Researcher: An arginine juts from a loop of our target, the HIT domain of the nitrilase and fragile histidine triad fusion protein NitFhit from Caenorhabditis elegans. The binder facing it is an antibody Fv.

Target: GGLKFARFNIPADHIFYSTPHSFVFVNLKPVTDGHVLVSPKRVVPRLTDLTDAETADLFIVAKKVQAMLEKHHNVTSTTICVQDGKDAGQTVPHVHIHILPRRAGDFGD

Starting design: VH: EVQLVQSGAEVKKPGSSVKVSCKASGYTFTDSYMHWVRQAPGQGLEWIGEILVKYDWTNYNQKFKDRATLTVDKSTSTAYMELSSLRSEDTAVYYCARQPLDDDEDSPIDIWGQGTLVTVSS VL: DIQMTQSPSSVSASVGDRVTITCKASQGIGNDLAWYQQKPGKSPKLLIYAANNLGSGVPSRFSDSGSGTDFTLTISSLQPEDFATYFCQQSDIDPITFGGGTKVEIK

In silico complex, binder last:
Amino acid sequence: GGLKFARFNIPADHIFYSTPHSFVFVNLKPVTDGHVLVSPKRVVPRLTDLTDAETADLFIVAKKVQAMLEKHHNVTSTTICVQDGKDAGQTVPHVHIHILPRRAGDFGD
Amino acid sequence: EVQLVQSGAEVKKPGSSVKVSCKASGYTFTDSYMHWVRQAPGQGLEWIGEILVKYDWTNYNQKFKDRATLTVDKSTSTAYMELSSLRSEDTAVYYCARQPLDDDEDSPIDIWGQGTLVTVSS
Amino acid sequence: DIQMTQSPSSVSASVGDRVTITCKASQGIGNDLAWYQQKPGKSPKLLIYAANNLGSGVPSRFSDSGSGTDFTLTISSLQPEDFATYFCQQSDIDPITFGGGTKVEIK
């Protein structure tokens, strides 16, 4: 039992929050420590394919998760991004918001 | 009845390209992935890539990324795989295979085309 | 890439025998494993996916077990139509990869 991320099954123990429209799971290939993803439960590749209810829920969940992760990782900054479309670097055809807690020097710049 | 019917066998010279077609029937073509897999003589199966039909979304095995091109023609329910810069080790049977898109259930690759033999020789 | 290692590479068996084929993934893939049957000159046919979900028209003598890295296909009582090559396939991590196959032959 789990949820689909495109054609991939995300195991229930990788999902740590969900609503009727959205779920939050750990990224198997994190960019930074604490990197998580927020996706709609309905498998659709583009933001513009979401209903208004799905869009609102997705971003409200992202905001809540950001707050939780900043507290947990003791940081005060977060990168929140969506790569929407193949030319924008989207590699998985399912809407997902990247939430990356940030601290000084974590990308070595 | 779900069917995938592929184009006929091809004999090609090294350095050329081949384009294999796969005509789908008996299901909603746009509600699926189409996968391409090859099998060299006496060997196992090797995944080339996939296309999510509705959105023309391609995803390639890195081994083939620079030589393979997957496309679809939704008006004829036909998928295509083009492989360029052919060499002898590309001699294989090439299969198309569908994976249904279903949000609520696991959906494996379930139906395969009959295969297309591509022979690369001088 | 996830390497899928099947064993044995071949098995000689008689009608009625219990046949067991194993498949080992080089890293954990949960239960995102499928089994295919392929007869000479034919395309693969889906047998089982995602922990004992039988493909269309597949008889109940076929079953699988395992999760993570170690998986087993069992044919409980081999029938004449079961002499074929069997492949496992993972779809958890790109690229999709297949086992090298196990040929089940008449003894």

Modeller: The structures and binding effects here are all computed predictions, not laboratory measurements. Numbering is sequential along each chain. Binder residues are marked VH or VL, and the rest belong to the target, including that arginine, Arg7. Each trial is compared with the template, the best design so far.

Researcher: After VH W57Y, in CDR-H2, does binding go down?

Modeller: Yes, it is predicted to go down. VH Trp57 lies against target Gly85, Lys86 and the loop from Gln90 to Pro93. Tyrosine may be too small to cover that surface, but the variant has no reliable pose to check.

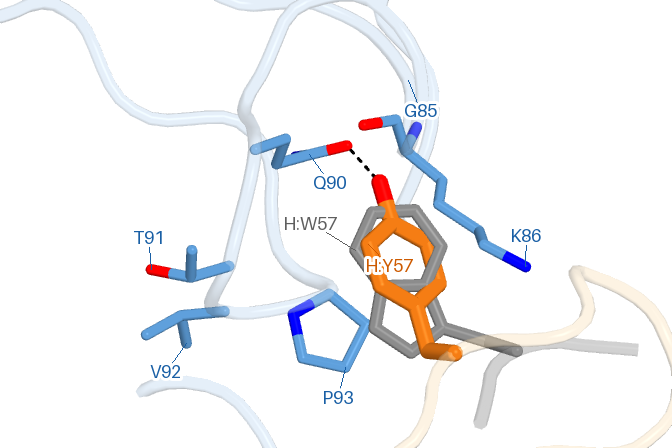
VH W57Y is shown with the old side chain gray, the new one orange, and target Gly85, Lys86 and Gln90 to Pro93 blue. Each close-up shows one of several predicted models, with close polar atoms joined by dashes; the text follows the consensus of the predictions, so the two can differ.

Researcher: Describe how VH W57F with VH S107D binds compared with the template.

Modeller: More weakly, by prediction. Phenylalanine offers a smaller ring than tryptophan, while aspartate adds charge where VH Ser107, in CDR-H3, grazes Lys4. The new contacts are uncertain, and neither edit can be blamed alone.

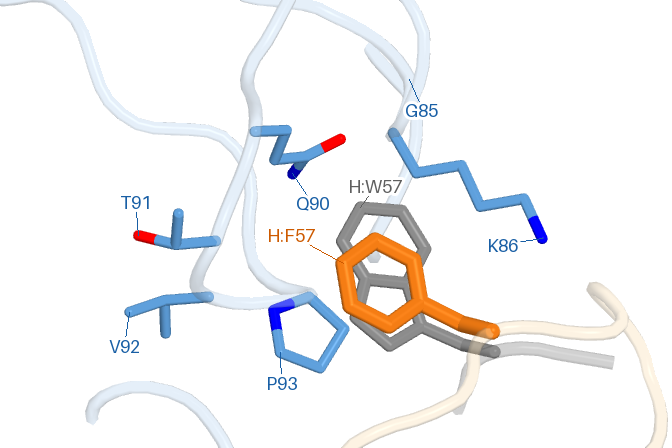
VH W57F is shown with target Gly85, Lys86 and Gln90 to Pro93.

Researcher: Pick the word for VH W57Y with VH D103T: stronger or weaker?

Modeller: Weaker, as modelled, again without a dependable pose. VH Asp103 in CDR-H3 only brushes Lys4, Arg42 and Val43. The tyrosine edit is unfavorable by itself, and threonine does not rescue it.

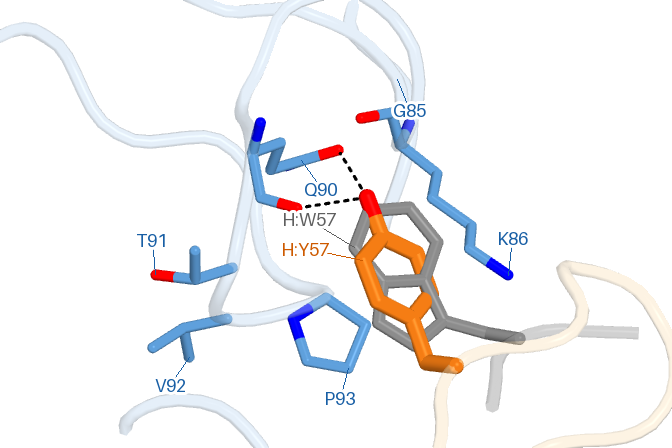
VH W57Y appears beside target Gly85, Lys86 and Gln90 to Pro93.

Researcher: Does binding fall with VH E50W and VL D32Y?

Modeller: Yes, computed binding falls. VH Glu50 in CDR-H2 forms a salt bridge with Arg7, and VL Asp32 in CDR-L1 hydrogen-bonds to Asn9. Bulky aromatics probably suit these polar partners less than acids do, though the model cannot place this variant reliably.

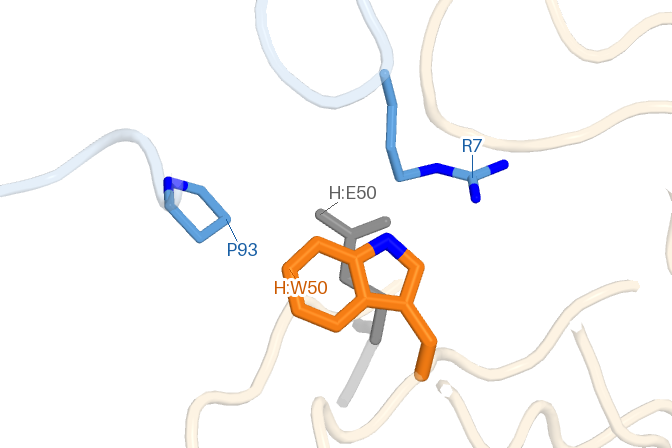
VH E50W is shown with target Arg7 and Pro93.

Researcher: How does the variant with VH T58D, VH Q99M and VL G30S compare?

Modeller: It is predicted to bind far more tightly and becomes the template. In CDR-H2, VH Asp58 keeps threonine's backbone hydrogen bond to Lys86 and replaces its other hydrogen bond with a salt bridge. In CDR-H3, VH Met99 rests against Arg7 as glutamine does, and VH Asp102 gains a backbone hydrogen bond to Lys4. VL position 30, in CDR-L1, has no lasting contact either way. The new charge pair is a plausible cause, but no edit is isolated.

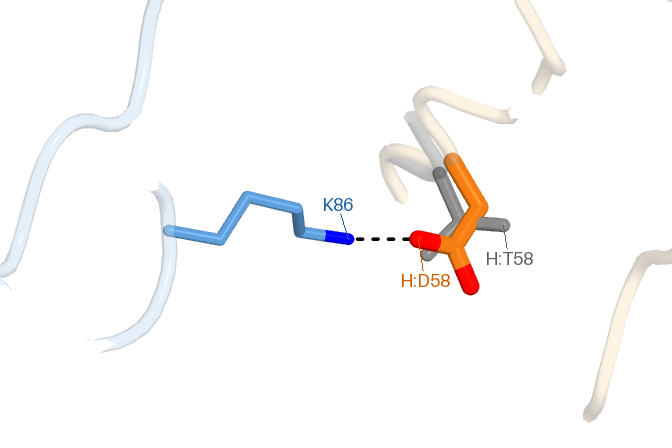
VH T58D is shown with target Lys86.

Researcher: Stronger or weaker with VL S30G and VL I93E?

Modeller: Stronger, in the prediction, so both carry forward. Glycine returns to CDR-L1, and an acid replaces a hydrophobic side chain in CDR-L3. Neither position holds the target steadily before or after, and VL Ser91 loses a backbone hydrogen bond to Arg7, so the contacts do not explain the gain.

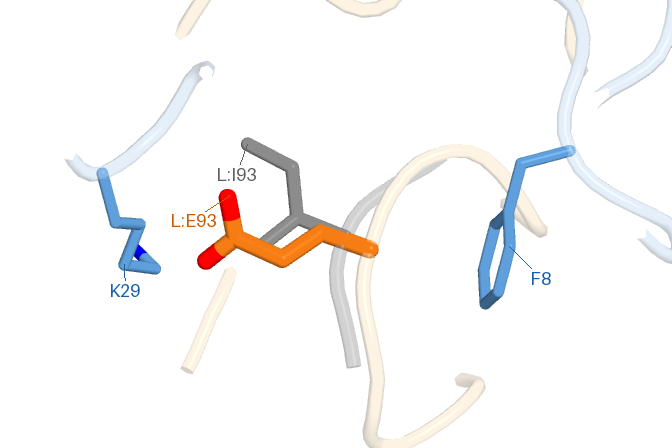
VL I93E is shown with target Phe8 and Lys29.

Researcher: After VH L52K, VH W57K and VH D106S, does binding drop?

Modeller: Yes, predicted binding drops sharply. In the template, VH Leu52 in CDR-H2 meets Pro93, VH Trp57 spans Pro45, Gly85, Lys86, Gln90 and Pro93, and VH Asp106 in CDR-H3 hydrogen-bonds to Asn9. No trustworthy pose emerges, but flexible, charged lysines seem poor partners for two prolines and another lysine.

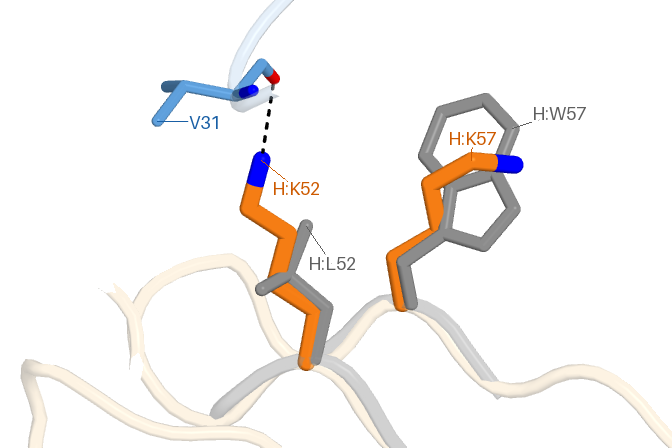
VH W57K and VH L52K appear with target Val31, the old binder laid onto the new pose.

Researcher: Describe the binding of VH D103P with VL E93G.

Modeller: It is modelled as weaker than the template's. VH Asp103 sits against Val43, whereas proline only skims Lys4. VL Gly93 brushes Arg7 and Phe8, and VL Ser91 regains its bond, but VL Asp94 loses both its Arg7 salt bridge and its Phe8 contact. Proline restricts a backbone and glycine loosens it, so both loops may shift.

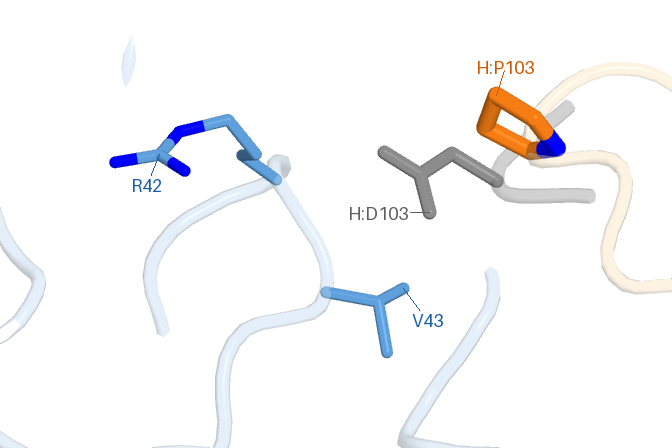
VH D103P is shown with target Arg42 and Val43.

Researcher: Which word fits VH N59W, stronger or weaker?

Modeller: Weaker, by a large predicted margin. This CDR-H2 asparagine hardly reaches Arg7, while tryptophan meets Pro93 and hydrogen-bonds to the Thr91 backbone. Other contacts form too, but VH Trp57 leaves Pro45, VH Met99 leaves Arg7, and VH Asp58 loses its backbone bond to Lys86. The added bulk seems to displace more valuable interactions than it creates.

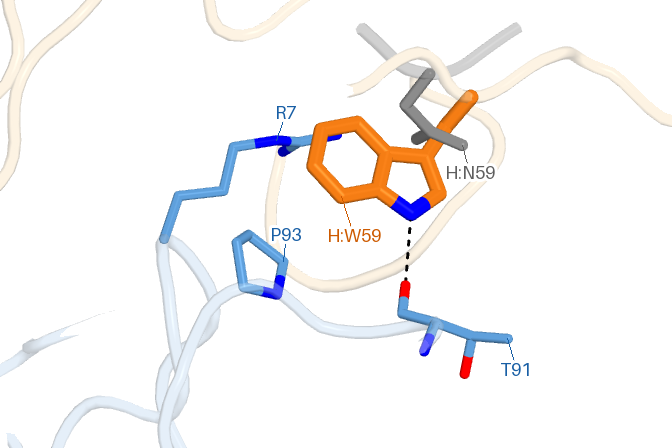
VH N59W is shown with target Arg7, Thr91 and Pro93.

Researcher: Does binding go down with VH S107T and VL D94N?

Modeller: No, it is predicted to stay about level, and the template is unchanged. VL Asn94, in CDR-L3, keeps the Phe8 contact and holds Arg7 by a hydrogen bond instead of a salt bridge, perhaps an adequate substitute. VH Thr107 grazes Lys4 as serine does. Elsewhere, VH Asn59 gains a bond to the Thr91 backbone, while some VH contacts with Arg7, Val43 and Lys86 lapse.

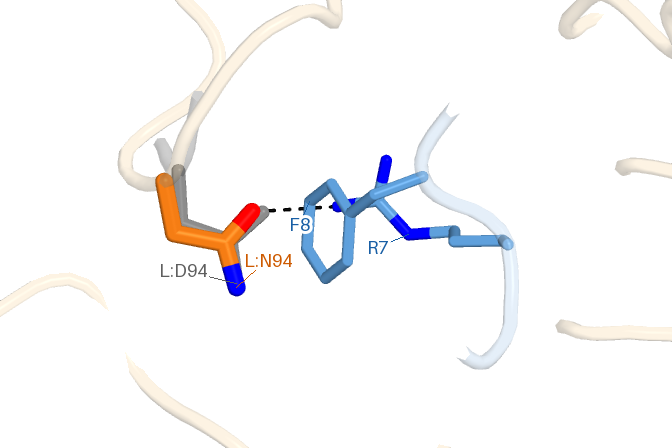
VL D94N is shown with target Arg7 and Phe8.

Researcher: How does VL D92A bind relative to the template?

Modeller: Slightly more tightly, as computed, and the edit is kept. Aspartate and alanine both make only glancing contact with Phe8 from CDR-L3. Removing a charge near that ring might help, but the contacts show no clear cause.

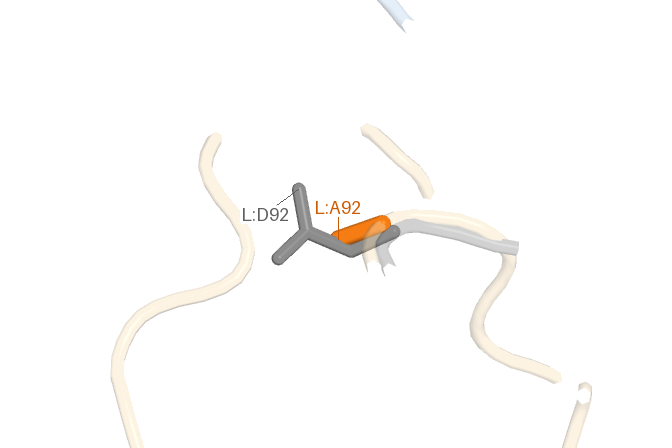
VL D92A is shown with no target residue close enough to draw.

Researcher: Stronger or weaker for VH Y33D with VL S91D?

Modeller: Weaker, the model predicts. VH Tyr33 in CDR-H1 lies against Arg7, which aspartate scarcely reaches. VL position 91, in CDR-L3, stays marginal to Arg7 and Phe8. VH Trp57 shifts its contacts, and VH Asp102 loses its bond to Lys4. Extra negative charge near the arginine apparently cannot replace the ring's packing.

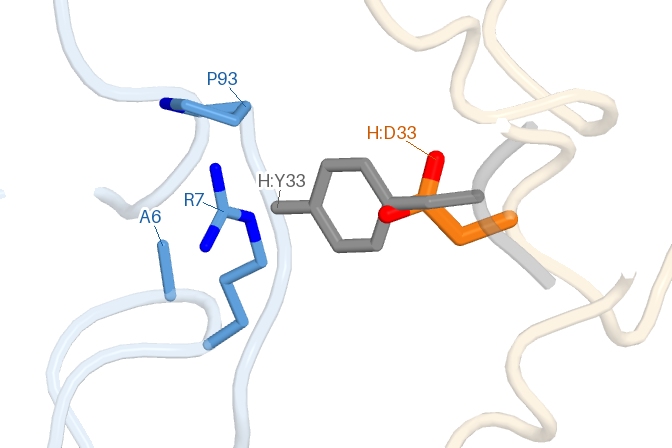
VH Y33D is shown with target Ala6, Arg7 and Pro93.

Researcher: Do VH E50V, VH W57L and VL D32I together lower binding?

Modeller: Yes, predicted binding is far lower, with no credible pose. Valine cannot form the Arg7 salt bridge, isoleucine's side chain cannot hydrogen-bond to Asn9, and leucine lacks tryptophan's broad face. Any of these could contribute.

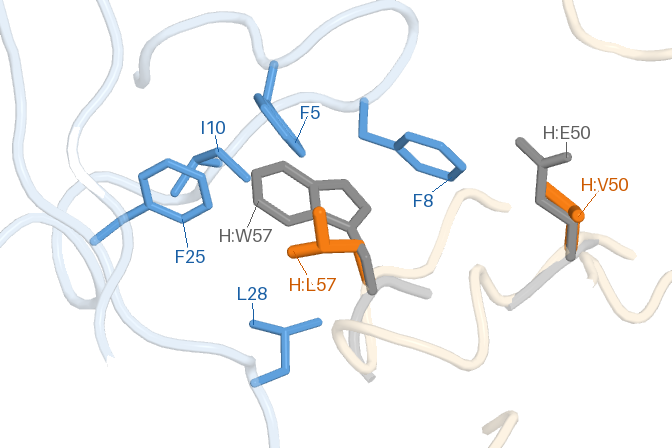
VH W57L and VH E50V appear with target Phe5, Phe8, Ile10, Phe25 and Leu28, the old binder laid onto the new pose.

Researcher: Describe how VH S107T with VL N53K compares.

Modeller: It is expected to bind slightly more tightly, and both edits join the template. VH Thr107 hydrogen-bonds to Lys4, which serine only grazes. VL position 53, in CDR-L2, makes no stable contact with either side chain. The bond may help, but it is absent when the same threonine accompanies VL D94N, so the credit is uncertain.

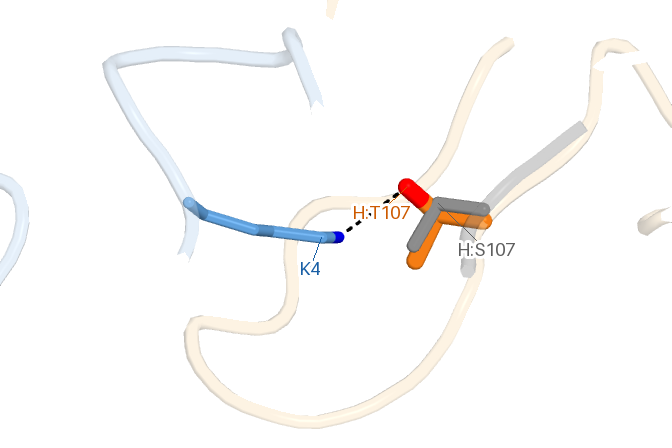
VH S107T is shown with target Lys4.

Researcher: Pick the word for VH L52Y, VH Y55S and VH D106R: stronger or weaker?

Modeller: Much weaker, by prediction. In CDR-H2, VH Tyr52 still meets Pro93 and VH Ser55 still meets Pro45. VH Arg106 leans on Asn9, where aspartate now only skims Lys4 and Asn9. However, VH Thr107 loses its Lys4 bond and VL Ile96 leaves Arg7. Positive charge near Lys4, or the smaller surface against Pro45, could be responsible.

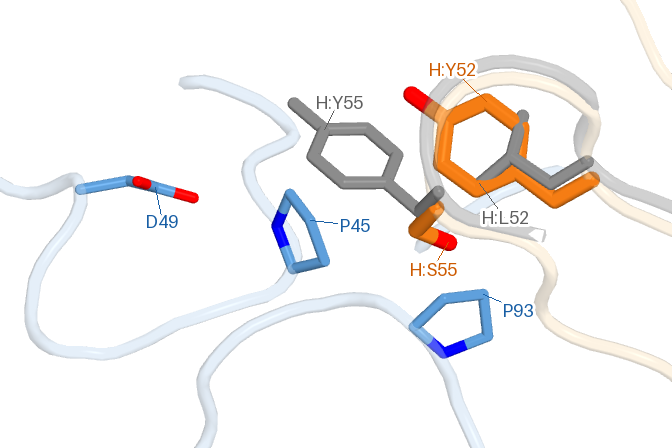
VH Y55S and VH L52Y are shown with target Pro45, Asp49 and Pro93.

Researcher: After VH T107Y, does binding decline?

Modeller: Yes, modelled binding declines. Tyrosine loses threonine's hydrogen bond to Lys4 and finds no steady partner. VH Asp106 gains a salt bridge to that lysine, but VH Asp102 and VH Glu105 lose their backbone bonds to it, and VH Asp103 leaves Val43. The large ring probably disturbs CDR-H3.

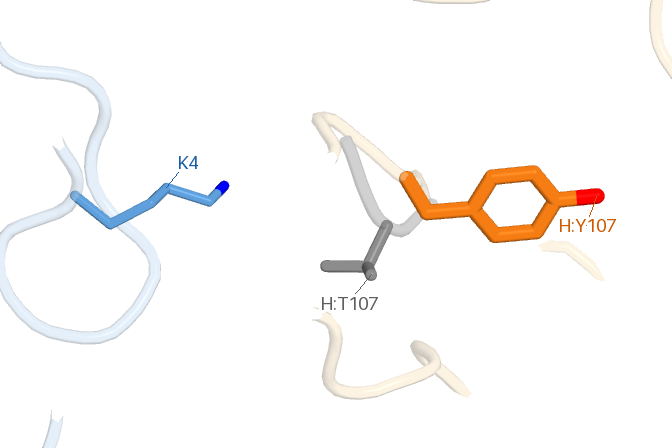
VH T107Y is shown with target Lys4.

Researcher: Which design is best overall?

Modeller: The one carrying VH T58D, Q99M and S107T with VL N53K, D92A and I93E. It is predicted to bind far better than the start, and its interface is modelled with confidence.

Final design: VH: EVQLVQSGAEVKKPGSSVKVSCKASGYTFTDSYMHWVRQAPGQGLEWIGEILVKYDWDNYNQKFKDRATLTVDKSTSTAYMELSSLRSEDTAVYYCARMPLDDDEDTPIDIWGQGTLVTVSS VL: DIQMTQSPSSVSASVGDRVTITCKASQGIGNDLAWYQQKPGKSPKLLIYAANKLGSGVPSRFSDSGSGTDFTLTISSLQPEDFATYFCQQSAEDPITFGGGTKVEIK

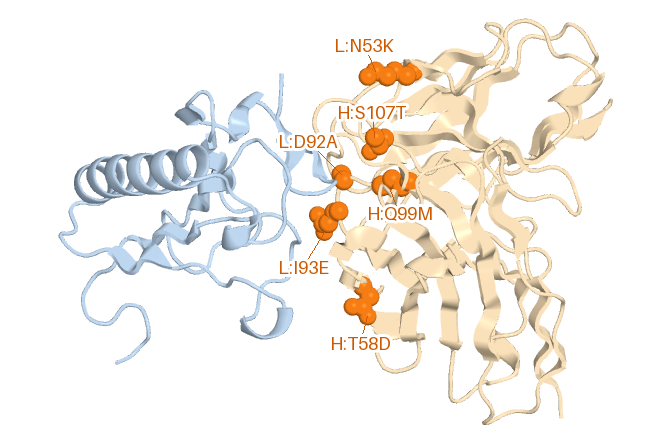
The final complex has the target pale blue, the binder pale orange, and side chains that differ from the start as orange spheres.

Researcher: What does this target want from a binder?

Modeller: The predictions favor surrounding Arg7 with both charge and packing: acids at VH Glu50 and VL Asp94, and aromatic or hydrophobic surfaces at VH Tyr33, VH Met99 and VL Ile96. Asparagine appears tolerable at VL position 94. They favor the broad ring of VH Trp57 across Pro45, Lys86, Gln90 and Pro93, flanked by VH Leu52 and VH Tyr55. The preferred polar partners are VH Asp58 for Lys86, VL Asp32 for Asn9, and the CDR-H3 backbone with a small hydroxyl side chain, VH Thr107, for Lys4.

They disfavor shrinking VH Trp57 or putting large aromatics at VH positions 59 and 107. Less certainly, since those edits come in groups, they also disfavor stripping the acids from VH position 50 and VL position 32, or adding positive charge near the target's lysines.